Student: The target is a bacterial CdiA-CT RNase A domain-containing protein from Eubacteriales.

Target sequence: MTFEQYKKRKEAIAGWYDTYVNETYTKLSRFGHLMEYHLNKSDRYLMGRCKRIHKNTSSFVGTPEDVMALIRGCLLENREELIEYLANEEDTEPWELVGVIHGNITGKVITTSPEHDWKQGALPCSEYLISIKKDPHAANHFVITSAYPFF

Starting minibinder: NERVERLRERLQRLLERVDDPAERRQAEELLEALEKAGGDEEAILIVASLYRRFAKRVRSKRRFRQ

Tutor: Every structure and binding effect we discuss is computed rather than measured.

Student: The binder's E41, in helix 3, rests against the target's F3. Does E41Y tighten or loosen binding?

Tutor: It loosens it, going by the prediction. The tyrosine touches target F3 and Y6 and hydrogen-bonds to F3's backbone, but binder E42 and L45 lose F3, and binder R6 loses its hydrogen bond to target N78. The ring may displace its neighbours. The start remains the running best.

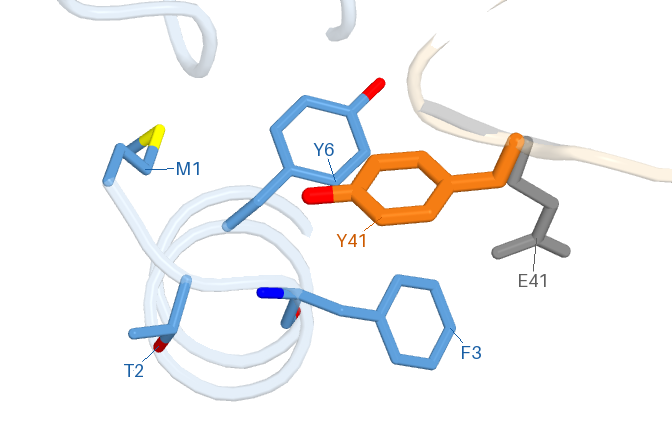
E41Y near target F3 and Y6, with the old binder overlaid on the new pose, the old side chain gray, the new one orange and target residues blue. These views use one predicted model apiece and draw its polar contacts as dashes; the text counts only contacts that most of the models share.

Student: Binder R52, also in helix 3, lies against target Y85 and W95 and forms a salt bridge with D91. How does R52I compare with the running best?

Tutor: It is predicted to bind far more weakly, and no reliable complex emerges. Isoleucine probably lacks both the reach to cover those rings and the charge to pair with D91.

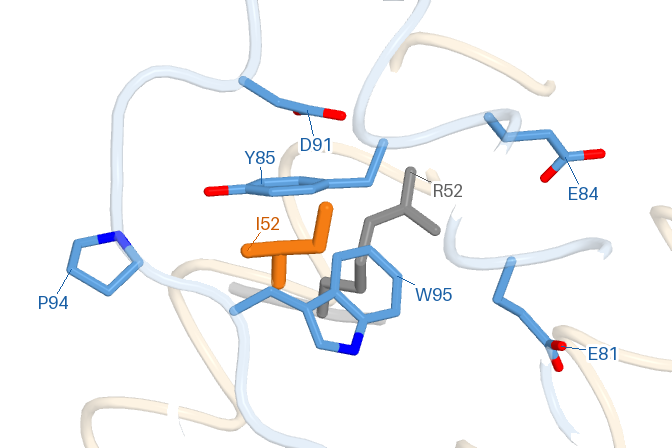
R52I near target Y85, D91 and W95.

Student: In helix 1, binder R10 hydrogen-bonds to target N78 and lies along E81, forming a salt bridge. How would R10K change engagement?

Tutor: Predicted engagement is essentially unchanged. Lysine, also long and positive, keeps those contacts, and binder R59 now touches target V98. The edit is not kept.

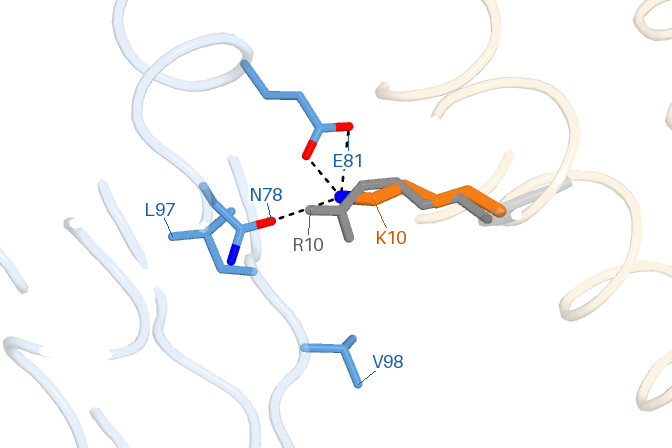
R10K near target N78 and E81.

Student: Binder L45, in helix 3, nestles against target F3 and Y6. True or false: L45F would boost affinity.

Tutor: False; predicted affinity falls sharply. The variant has no dependable placement on the target. A rigid phenyl ring may be too bulky beside those aromatic residues.

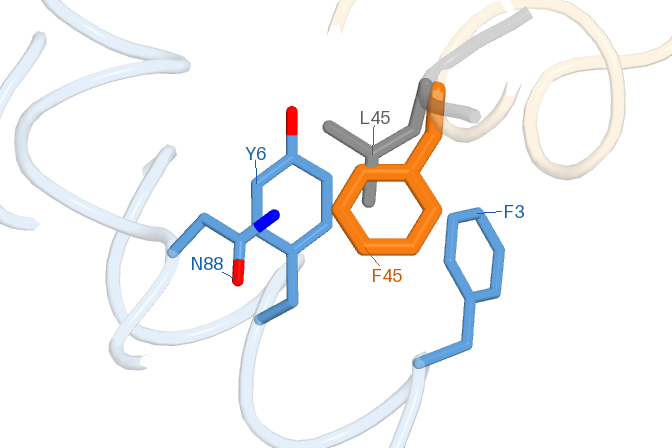
L45F near target F3, Y6 and N88.

Student: Back to binder E41 and its contact with target F3. Is E41L a gain, a loss or neutral?

Tutor: A large predicted loss, with no trustworthy pose. Both uncharged replacements do worse, so glutamate's charge may matter, perhaps because target K7 is nearby. The contact with F3 alone doesn't explain it.

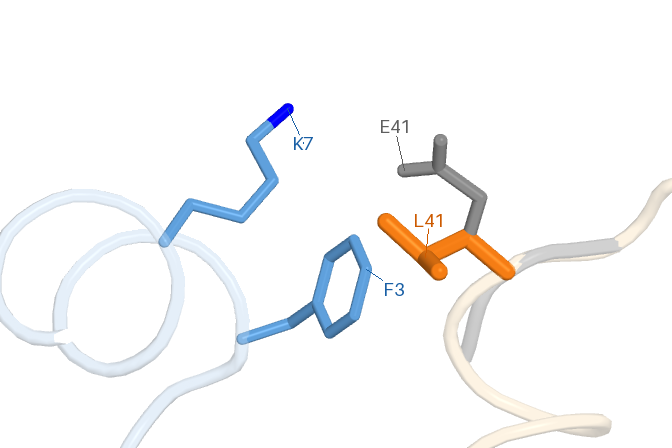
E41L laid onto the earlier design's pose, near target F3 and K7.

Student: Binder K56, in helix 3, touches target P94 and E96. Can I order K56H without worrying about losing binding?

Tutor: Yes, binding is predicted to improve. Histidine keeps both contacts and adds a hydrogen bond to E96, although binder R59 leaves target F150. A compact, polar ring seems to suit a spot between a proline and an acid. This becomes the running best.

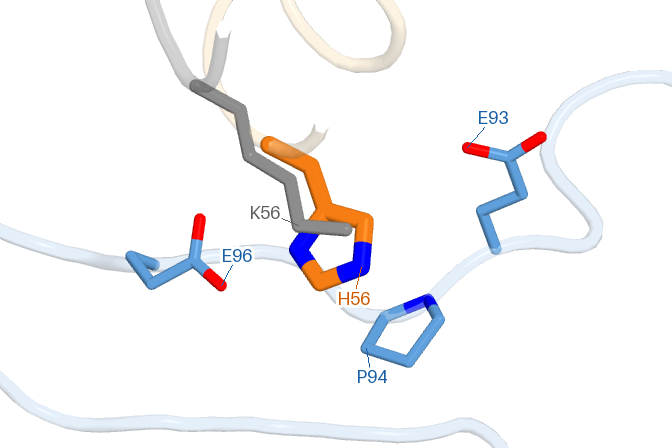
K56H near target P94 and E96.

Student: Binder Q66, at the end of the tail loop, touches target F150 and hydrogen-bonds through its backbone to N56. With Q66V, is binding tighter or looser?

Tutor: Seemingly neither, in the prediction. Valine gives up those contacts, and its backbone bonds to target H33 instead. The tip of the tail appears able to resettle at little cost. Q66 stays.

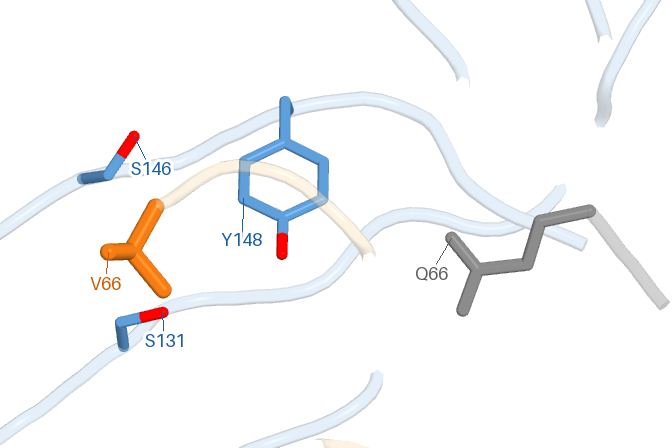
Q66V near target S146 and Y148, with the old binder overlaid on the new pose.

Student: With H56 in place, binder R10 still bonds to target N78 and pairs with E81. How does R10K compare with this running best?

Tutor: Its predicted binding is again about the same. Lysine preserves both interactions and leans against E81, so the two basic residues look interchangeable here. R10 stays.

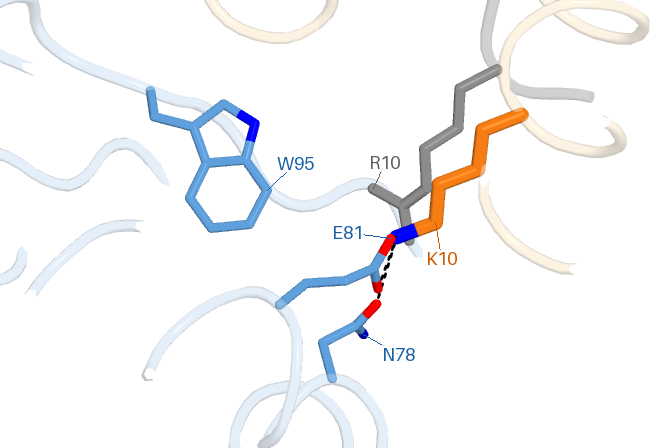
R10K in the H56 design, near target N78, E81 and W95.

Student: Binder R65, in the tail, only grazes target F151. What would R65D do to engagement?

Tutor: It strengthens predicted engagement. Aspartate forms a salt bridge with target R49 and sits against R49, I53 and T57, while its backbone bonds to that of N56. Binder R62 and F64 also gain contact with N56, and R59 regains target F150. Reversing the charge probably lets the tail settle beside R49, which would repel an arginine. R65D joins the running best.

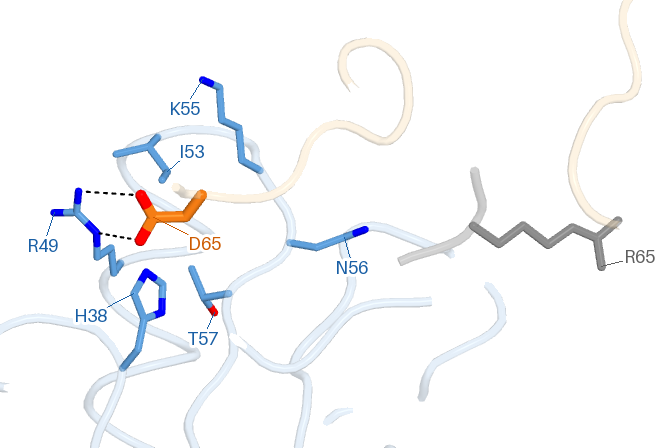
R65D near target R49, I53, N56 and T57, with the old binder overlaid on the new pose.

Student: Binder L45 now touches target F3, Y6 and N88. True or false: L45V would raise affinity.

Tutor: True, predicted affinity rises. Valine touches only Y6, so added contact cannot be the explanation. Taken with the phenylalanine result, this suggests a tight spot where a smaller side chain lets the helix seat more comfortably. The running best now carries K56H+R65D+L45V.

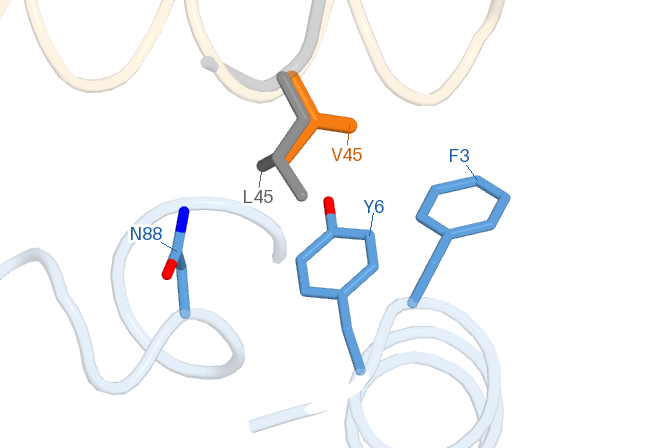
L45V near target F3, Y6 and N88.

Student: Binder H56 lies against target P94 and E96 and hydrogen-bonds to E96. Would you label H56W a gain, a loss or neutral?

Tutor: A predicted loss. Tryptophan keeps touching both and reaches target E93, while binder V45 picks up F3. But the hydrogen bond disappears, and binder R59 loses both its salt bridge to E96 and its contact with F150. The larger ring probably disrupts the polar pairing around E96. H56 stays.

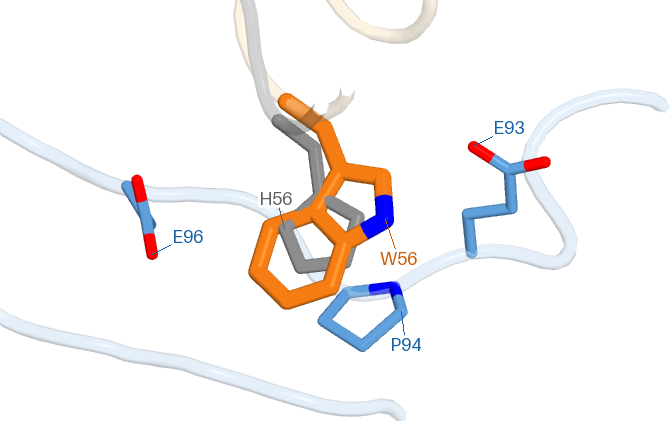
H56W near target E93, P94 and E96.

Student: Binder R3, in helix 1, lies along target E84 and forms a salt bridge with it. Can I order R3N without risking binding?

Tutor: Yes, predicted binding holds about steady. Asparagine hardly reaches E84, but binder R6 takes up a salt bridge with it and leans on target E81, which may compensate. The edit is not carried forward.

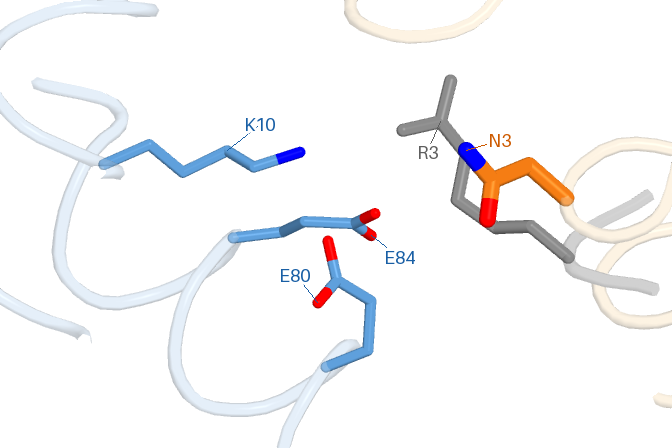
R3N near target K10, E80 and E84.

Student: Binder R63, in the tail, shares a backbone hydrogen bond with the backbone of target N56. Does R63G tighten or loosen binding?

Tutor: Neither, by the look of the prediction. Glycine makes the same bond, which needs no side chain, so the arginine seems to add little. The running best is unchanged.

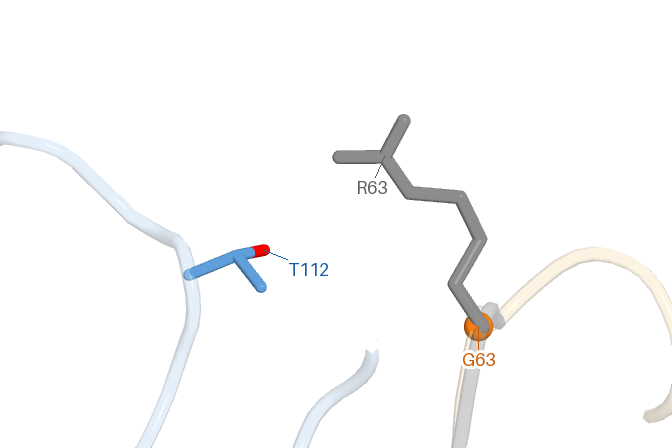
R63G near target T112.

Student: Take binder R3 again, paired with target E84. How does R3K bind compared with the running best?

Tutor: Much the same, as modelled. Lysine keeps the salt bridge but comes close to the target's K10, a like charge, and binder R6 gains contact with target E81. Since asparagine is also tolerated, this position seems to matter little. R3 stays.

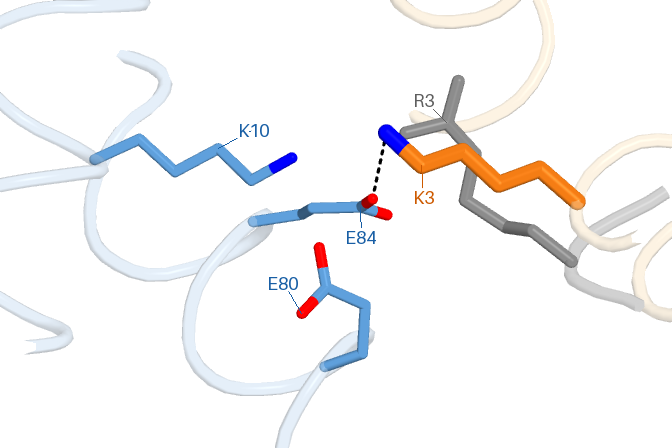
R3K near target K10, E80 and E84.

Student: Binder R10 has its hydrogen bond to target N78 and its salt bridge to E81. How would R10L affect engagement?

Tutor: It leaves predicted engagement about level. Leucine loses both interactions and merely brushes E81, so the contacts don't explain the result. Perhaps these polar pairings gain little over contact with water. R10 stays.

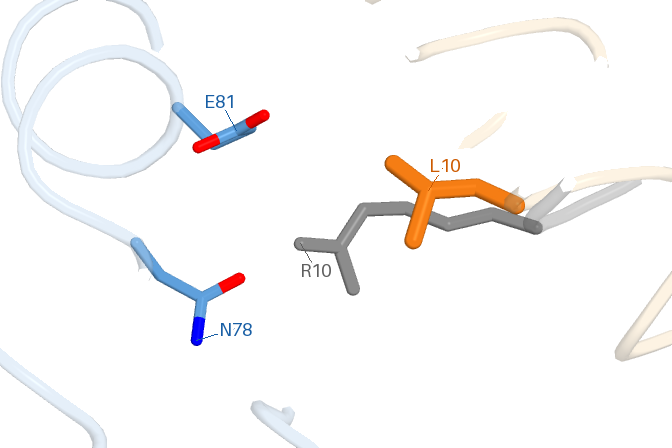
R10L near target N78 and E81.

Student: Binder Q66 now touches target Y148, and its backbone bonds to H33, H38 and S146. True or false: Q66R would boost affinity.

Tutor: False; predicted affinity stays about level. Arginine keeps those contacts and adds a salt bridge to target E96, to no clear benefit. With valine tolerated earlier, the backbone probably matters more than the side chain here. Q66 stays.

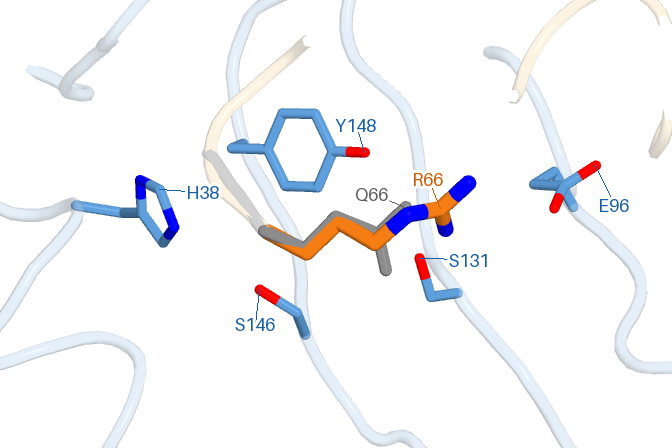
Q66R near target H38, E96, S146 and Y148.

Student: Which design comes out best overall?

Tutor: The one with L45V+K56H+R65D. It is predicted to bind far better than the start, with a confidently modelled interface.

Final sequence: NERVERLRERLQRLLERVDDPAERRQAEELLEALEKAGGDEEAIVIVASLYRRFAHRVRSKRRFDQ

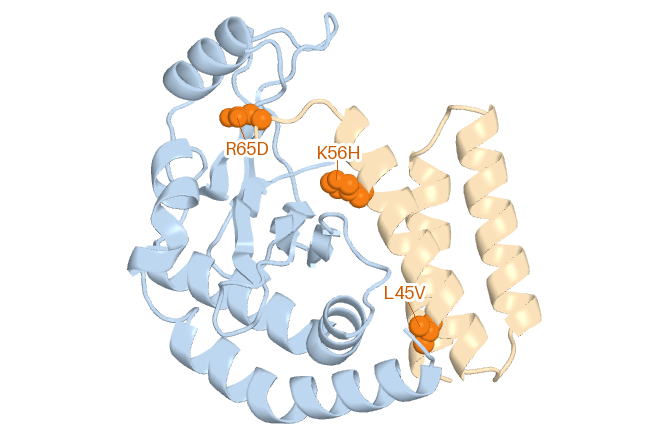
The final complex, with the target pale blue, the binder pale orange and the side chains that differ from the start as orange spheres.

Student: So what does this target want from a binder?

Tutor: The predictions favor an interface carried by helix 3 and the tail. Along the helix, they favor glutamate at binder position 41 beside target F3, and a small hydrophobic residue at 45 against Y6. Position 52 suits arginine, which spans target Y85 and W95 and pairs with D91. At 56, a compact hydrogen-bonding ring suits target P94 and E96, with binder R59 also pairing with E96.

In the tail, they favor an acid at 65 facing target R49, and a backbone placed to bond with N56, H33, H38 and S146. Binder F64 lies among target V109, Y148, F150 and F151, though no candidate tests it. Positions 3, 10, 63 and 66 tolerate each replacement tried, so a salt bridge gained or lost need not shift predicted binding.

The predictions argue against tyrosine or leucine at 41, bulky aromatics at 45 or 56, a short hydrophobic residue at 52, and arginine at 65.